# Designing a minibinder for a phage terminase small subunit

The target is the phage terminase small subunit from Microvirga.

Target sequence: MNRVCKAAGCTKRAASRFGNYCHSHRSRLRRHGALNQDAVTKADLKIYRQLVRERIEKNKDKALWNKLKAVWVALINDANVVVERWRKGTPMADYNRITAFELVKLSNAVEPEDVVQTVLAMYLLQDQEPKKIKGDKAFLTQMVRRVRGLTNLNAGTWTDNATGRTKTAYRELSPKAVERLGMKLAIAFGPAGLTLAKLERKDHERKMRELTEYHQALGDIQ

Starting binder: MTLEEALKDAKEYLKRIIKRLEEFDGKDPGKFSPEFIEQIKELFEELEEENLDIVKEIMRADQ

Predicted complex (target, then binder):
């Protein structure tokens, strides 16, 4: 008999003999990166993607964009090297191979702009709304989910026989593959993301200070 | 924020990522394979100068 699920307040049995969580909580941990992590949605990122885009477009002659795109290309070239090593029979763990194939698949399916904006926006969200991110693993998981959500290639469709309706579901990467993909994105774009996040926080703080001073001046008039 | 502070922060971030990769428990050897650690170190070395150049470009464009 499997042990009781370790999630707080859960009474269900673990999904496997030596597993810590029931099917439901194991699924949530895999999808979100932490049991208490809510999904970061496309809507949550919308304003941050806009701020990232504006910063990149502010830079004349596309110099910043050209450098960011070169980093994405370098990341994809690295993934192609791993794929070639696998094709030539180099032993490797399945999750390392899956990570490389996922990067190559993304490069063929999504525009570099969308990937870069999404990754950098995650850093802005983490800085501006830190309570939404419940740890480093959660951050990587949510970032990977948002990048993988840029294409329908990770979605499956089927007809629900009971209702006749078409359903869409996303194929999940294993937690090991998610973590590895997230770390590669963090190496590639983390320095840019942190720098942009700090500049946006400084701009926000300046705006709030000016607004406070305005309200105080109005109060003094009364 | 100065350019020097931005570059320092970027370097510290990358060091933290590498430190996490190297936190290898011999009793739990499956966290990161030596193969993956090498891939990440190679990627880090390939991208380090470009990442610093991007930070410089962000700071220059900010005014």
């Amino acid at each position: 008999m499997n042990r009781v699920c370790k999630a707080a307040g859960c009474t269900k049995r673990a999904a496997s003999r030596f597993g810590n969580y029931c099917h439901s909580h194991r699924s949530r941990l895999r999808r979100h990166g932490a049991l208490n992590q809510d999904a970061v949605t496309k809507a949550d990122l919308k304003i941050y993607r806009q701020l990232v885009r504006e910063r990149i477009e502010k830079n004349k002659d596309k110099a910043l964009w050209n450098k960011l795109k070169a980093v994405w290309v370098a990341l994809i070239n690295d993934a192609n090297v791993v794929v070639e090593r696998w094709r030539k029979g180099t032993p490797m763990a399945d999750y390392n191979r899956i990570t490389a194939f996922e990067l190559v698949k993304l490069s063929n399916a999504v525009e570099p702009e969308d990937v870069v904006q999404t990754v950098l926006a995650m850093y802005l969200l983490q800085d501006q709304e830190p309570k939404k991110i419940k740890g480093d693993k959660a951050f990587l998981t949510q970032m990977v989910r948002r990048v993988r959500g840029l294409t329908n290639l990770n979605a499956g469709t089927w007809t629900d026989n009971a209702t006749g309706r078409t359903k869409t579901a996303y194929r999940e990467l294993s937690p090991k593959a998610v973590e590895r993909l997230g770390m590669k994105l963090a190496i590639a774009f983390g320095p840019a993301g942190l720098t942009l996040a700090k500049l946006e926080r400084k701009d926000h703080e300046r705006k709030m200070r000016e607004l406070t001073e305005y309200h105080q001046a109005l109060g003094d008039i009364q | 924020m100065t350019l020097e502070e931005a570059l320092k922060d970027a370097k510290e971030y990358l060091k933290r990522i590498i430190k996490r990769l190297e936190e290898f428990d011999g009793k739990d050897p499956g966290k990161f394979s030596p193969e993956f650690i090498e891939q990440i170190k190679e990627l880090f070395e390939e991208l380090e100068e470009e990442n610093l150049d991007i930070v410089k470009e962000i700071m220059r464009a900010d005014q």

All structures and effects on binding described here are computed predictions, not measurements.

## The second helix

Problem: Binder Ile58 rests against target Leu64, Ala192, Thr195 and Leu196. Is the I58V mutant predicted to retain, exceed or fall short of the binding of the incumbent, initially the starting design?

Solution: It roughly retains it, so the incumbent stays. Valine loses Ala192 but keeps the other partners, apparently enough for this largely nonpolar patch.

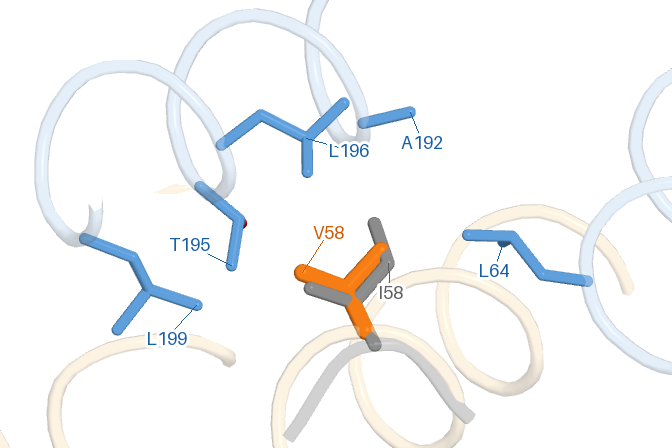
I58V beside target Leu64, Ala192, Thr195, Leu196 and Leu199, with the old side chain gray, the new one orange and target residues blue. Throughout, dashed lines are the polar contacts of just the one model drawn; some don't hold up in repeat predictions, and the text doesn't count them.

Problem: Binder Glu35 touches target Met92 and hydrogen-bonds to Asn96 and the Ala93 backbone, while Ile58 occupies the patch just described. How should E35Q/I58Y rank against the incumbent in predicted binding?

Solution: Far below it. The binder shifts pose, Gln35 has no steady partner, and Tyr58 meets target Arg55, Glu200 and Asp203. Tyrosine may be too bulky for the original patch, although either mutation could be responsible.

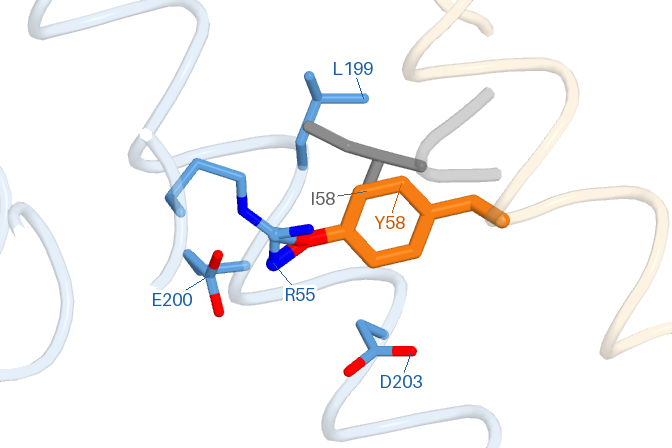
I58Y with target Arg55, Leu199, Glu200 and Asp203, the old binder overlaid on the new pose.

Problem: Binder Ile40 lies against target Lys184 and Ile187, and Phe44 only grazes Ile187. Classify the predicted effect of I40T/F44L on binding as increased, decreased or unchanged.

Solution: Increased, and this mutant becomes the incumbent. Thr40 largely withdraws from the target, while Leu44 settles against Ile187. Smaller side chains may let the helix seat better, but neither mutation is tested alone.

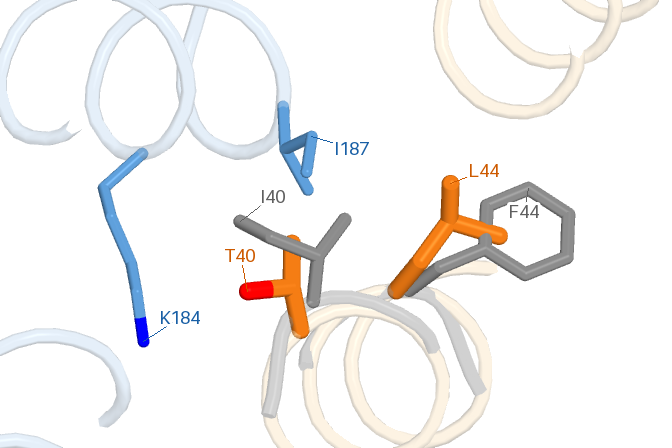
I40T/F44L beside target Lys184 and Ile187.

Problem: Binder Asn51 hydrogen-bonds to the target's Ile187 backbone and touches Pro191. Binder Asp62 forms a salt bridge with target Arg55 and touches Leu199, close to the like-charged Asp203. Does N51E/D62L retain, exceed or fall short of the incumbent's predicted binding?

Solution: It falls far short. Glu51 finds no lasting contact, and Leu62 touches Arg55 without pairing with its charge. Both losses may matter: glutamate, unlike asparagine, normally cannot donate a hydrogen bond to a backbone carbonyl.

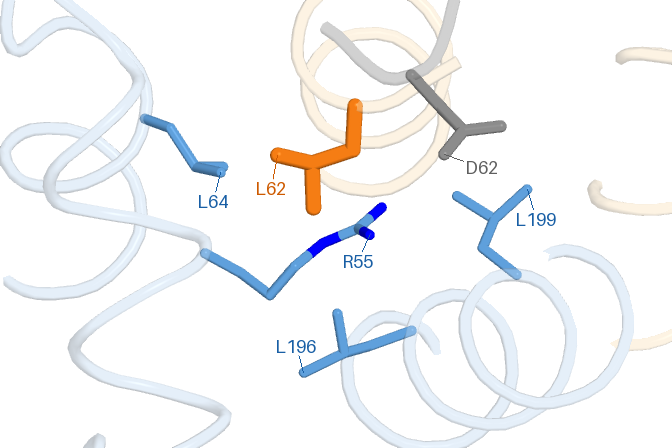
D62L beside target Arg55, Leu64, Leu196 and Leu199.

Problem: N51W changes only Asn51, the binder's link to the target's Ile187 backbone. Where should its predicted binding rank against the incumbent's?

Solution: Below it. Tryptophan still touches target Pro191 but makes no backbone hydrogen bond, suggesting that bulk cannot replace a well-placed polar group here.

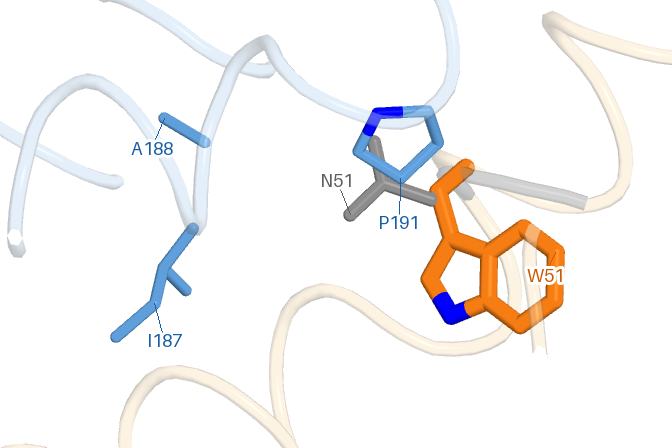
N51W beside target Ile187, Ala188 and Pro191.

## The first helix and connecting loop

Problem: Binder Tyr13 hydrogen-bonds to target Tyr123 and lies against it, Gly190, Pro191 and Leu194. Binder Asp28 just brushes target Lys176. Does Y13R/D28G increase, decrease or leave unchanged the predicted binding?

Solution: It decreases it. Arg13 keeps only Leu194, and Gly28 has no steady contact. Losing the ring's broad footprint is the likelier cause, though glycine could also loosen the loop.

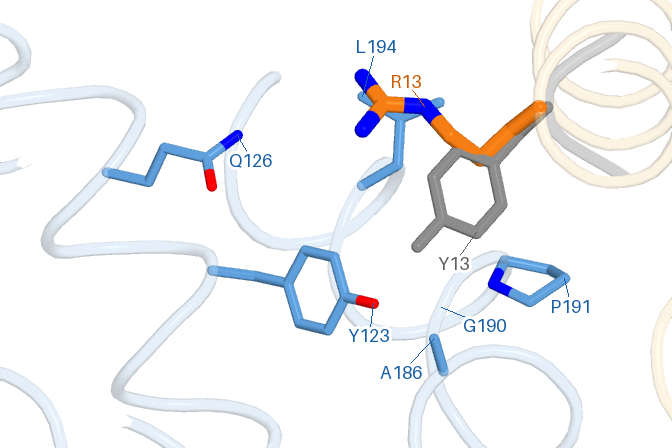
Y13R beside target Tyr123, Gln126, Ala186, Gly190, Pro191 and Leu194.

Problem: Phe32, in the binder's loop, leans on target Glu179 and Arg180. Determine whether F32Q retains, exceeds or falls short of the incumbent's modelled binding.

Solution: It exceeds it, making I40T/F44L/F32Q the incumbent. Gln32 hydrogen-bonds to target Tyr95 and Asn96, while binder Leu14 and Ile18 gain contact with target Ile187. An amide probably suits these polar surroundings better than a phenyl ring.

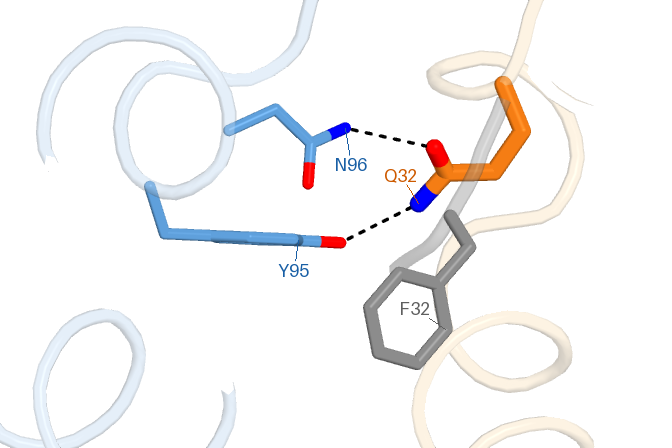
F32Q with target Tyr95 and Asn96, the old binder overlaid on the new pose.

Problem: Binder Asp9 forms a salt bridge with target Lys198. How should D9N rank against the incumbent in predicted binding?

Solution: About level, so it is not kept. Neutral Asn9 hardly reaches the lysine, suggesting that this salt bridge contributes little.

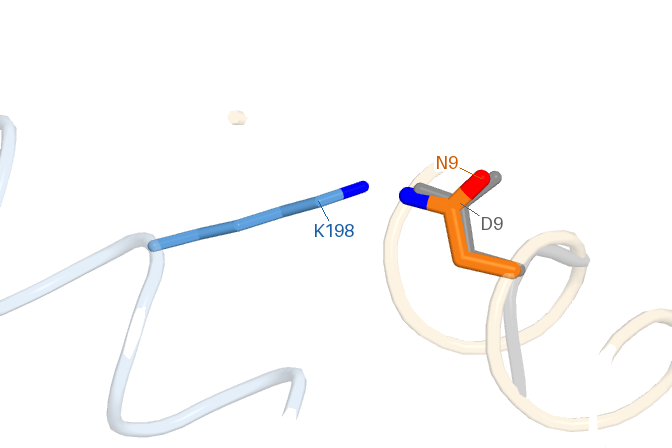
D9N beside target Lys198.

## Along both helices

Problem: Binder Phe36 sits against target Val82, Asn96 and Arg180. Classify the predicted effect of F36W on binding.

Solution: Essentially unchanged. Tryptophan keeps Val82, reaches target Arg85, Thr90 and Met92, and hydrogen-bonds to the Pro91 backbone. These gains may merely offset leaving Asn96 and Arg180.

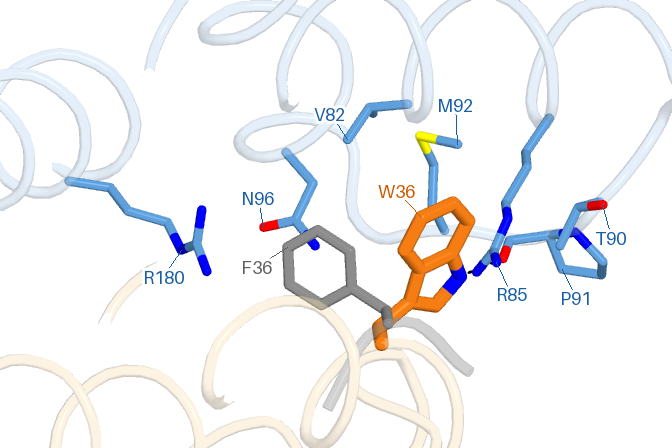
F36W beside target Val82, Arg85, Thr90, Pro91, Met92, Asn96 and Arg180.

Problem: Binder Leu21 contacts target Arg180, Met183 and Ile187, and binder Glu50 touches target Val71. Is L21P/E50P expected to retain, exceed or fall short of the incumbent's binding?

Solution: It falls far short. Pro21 only skims target Glu179, and Pro50 scarcely meets Val71. Proline lacks the backbone NH that helices rely on, so placing one in each helix probably distorts the binding face.

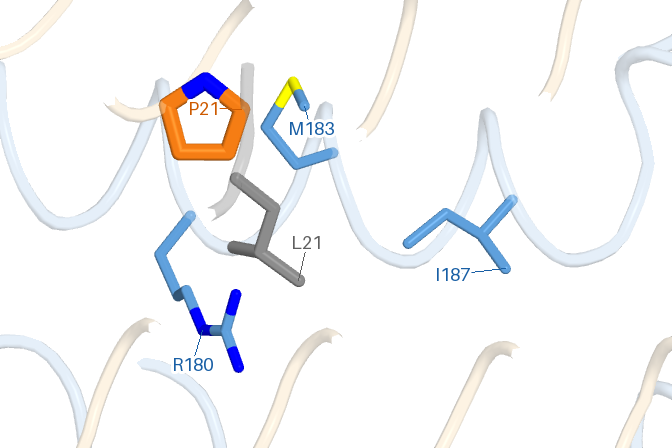
L21P beside target Arg180, Met183 and Ile187.

Problem: Binder Glu50 touches target Val71, and binder Met59 lies on target Thr195 and Leu199. Where should E50R/M59L rank in predicted binding?

Solution: Level with the incumbent, which stays. Both new residues keep the old partners. The contact with Val71 probably depends on side-chain carbons rather than charge, and leucine appears to stand in for methionine.

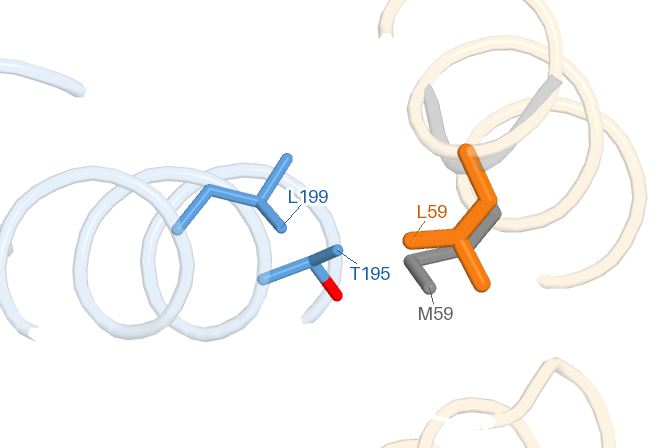
M59L beside target Thr195 and Leu199.

Problem: Binder Ile17 nestles against target Met183, Ala186 and Ile187, while Glu50 meets Val71. Is predicted binding increased, decreased or unchanged by I17V/E50F?

Solution: About unchanged. Val17 gives up Ala186, and Phe50 adds target Ala70. Both positions seem tolerant, although a loss and a gain could be cancelling.

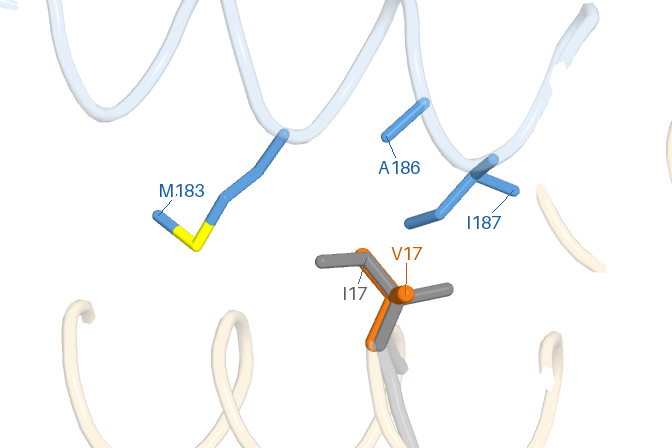
I17V beside target Met183, Ala186 and Ile187.

Problem: L21I replaces the binder leucine that touches target Arg180, Met183 and Ile187. Does it retain, exceed or fall short of the incumbent's computed binding?

Solution: It roughly retains it. Isoleucine loses Arg180 but holds Met183 and Ile187, which suggests that the nonpolar partners matter more.

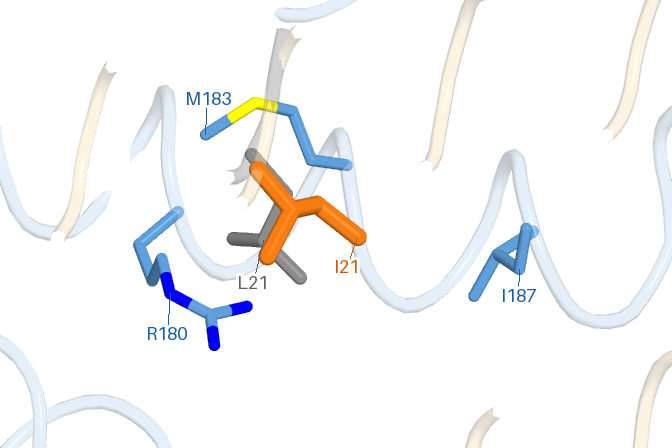
L21I beside target Arg180, Met183 and Ile187.

Problem: Binder Met1 lies along target Lys198, Leu199 and Lys202, and binder Val55 touches target Pro191. How should M1L/V55T rank against the incumbent in predicted binding?

Solution: About level. Leu1 lets go of Lys202, and Thr55 only brushes Pro191 and Thr195. The weakened contacts are apparently minor ones.

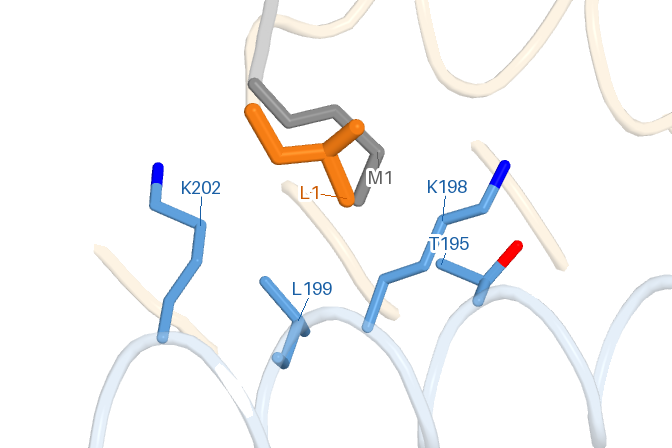
M1L beside target Thr195, Lys198, Leu199 and Lys202.

Problem: Binder Gln39 hydrogen-bonds to target Asp78 and Arg85 and touches Val81. Classify the predicted effect of Q39M on binding.

Solution: Essentially unchanged. Methionine lies against target Val81, Val82 and Arg85, while binder Glu35 gains a salt bridge to Arg85. This mixed surface seems to accept either hydrogen bonding or nonpolar contact.

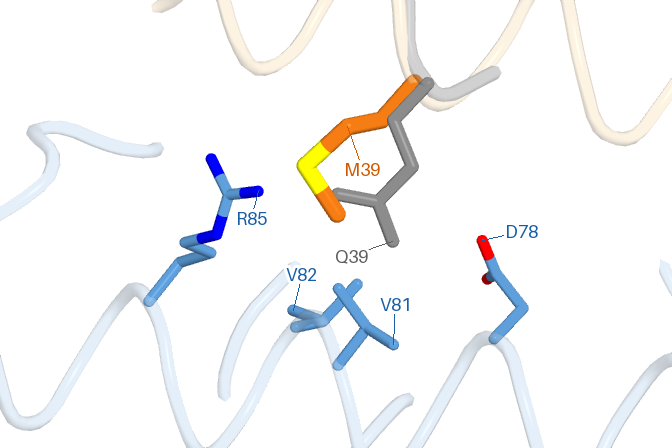
Q39M beside target Asp78, Val81, Val82 and Arg85.

Problem: Binder Asn51 now hydrogen-bonds to the backbone of target Ile187 and Ala188 and touches Pro191. Does N51S retain, exceed or fall short of the incumbent's predicted binding?

Solution: It roughly retains it, and the incumbent stays. Serine preserves those interactions, unlike glutamate and tryptophan, supporting the inference that this site needs a small hydrogen-bond donor.

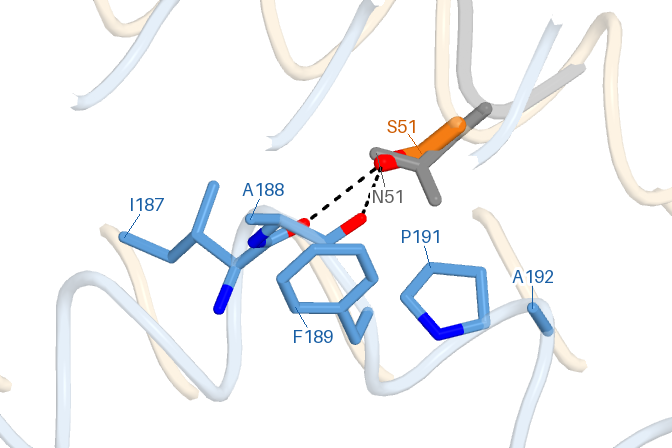
N51S beside target Ile187, Ala188, Phe189, Pro191 and Ala192.

## What the target wants

The best design is F32Q/I40T/F44L, which has a confidently modelled interface and is predicted to bind far better than the starting design.

Final binder: MTLEEALKDAKEYLKRIIKRLEEFDGKDPGKQSPEFIEQTKELLEELEEENLDIVKEIMRADQ

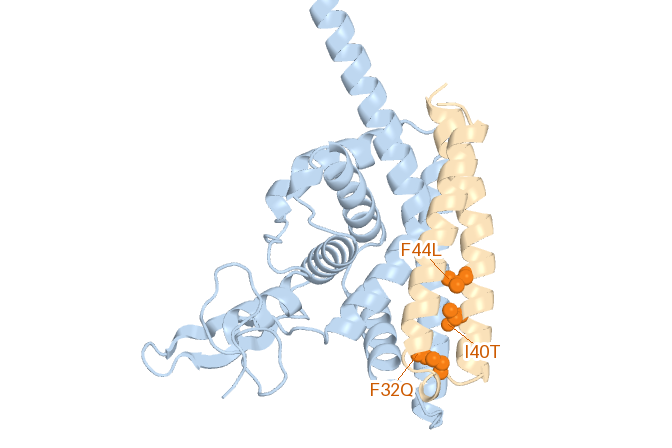
The final complex, with the target pale blue, the binder pale orange and the mutated side chains as orange spheres.

The predictions favor a nonpolar core around target Met183, Ile187 and Pro191, supplied by binder Leu14, Ile17, Ile18, Leu21, Leu44 and Leu47, with Tyr13 reaching target Tyr123. Binder position 58 suits isoleucine or valine against target Leu64 and Leu196. Thr40 and Leu44 are favored as a pair.

The favored polar contacts are specific: binder Gln32 facing target Tyr95 and Asn96, and asparagine or serine at binder position 51 facing the target backbone. Binder positions 9, 36, 39 and 50 appear more forgiving.

The predictions argue against tryptophan at position 51 and prolines within the helices. They also discourage Arg13, Glu51, Tyr58 and Leu62 in the binder, though each is seen only alongside another mutation.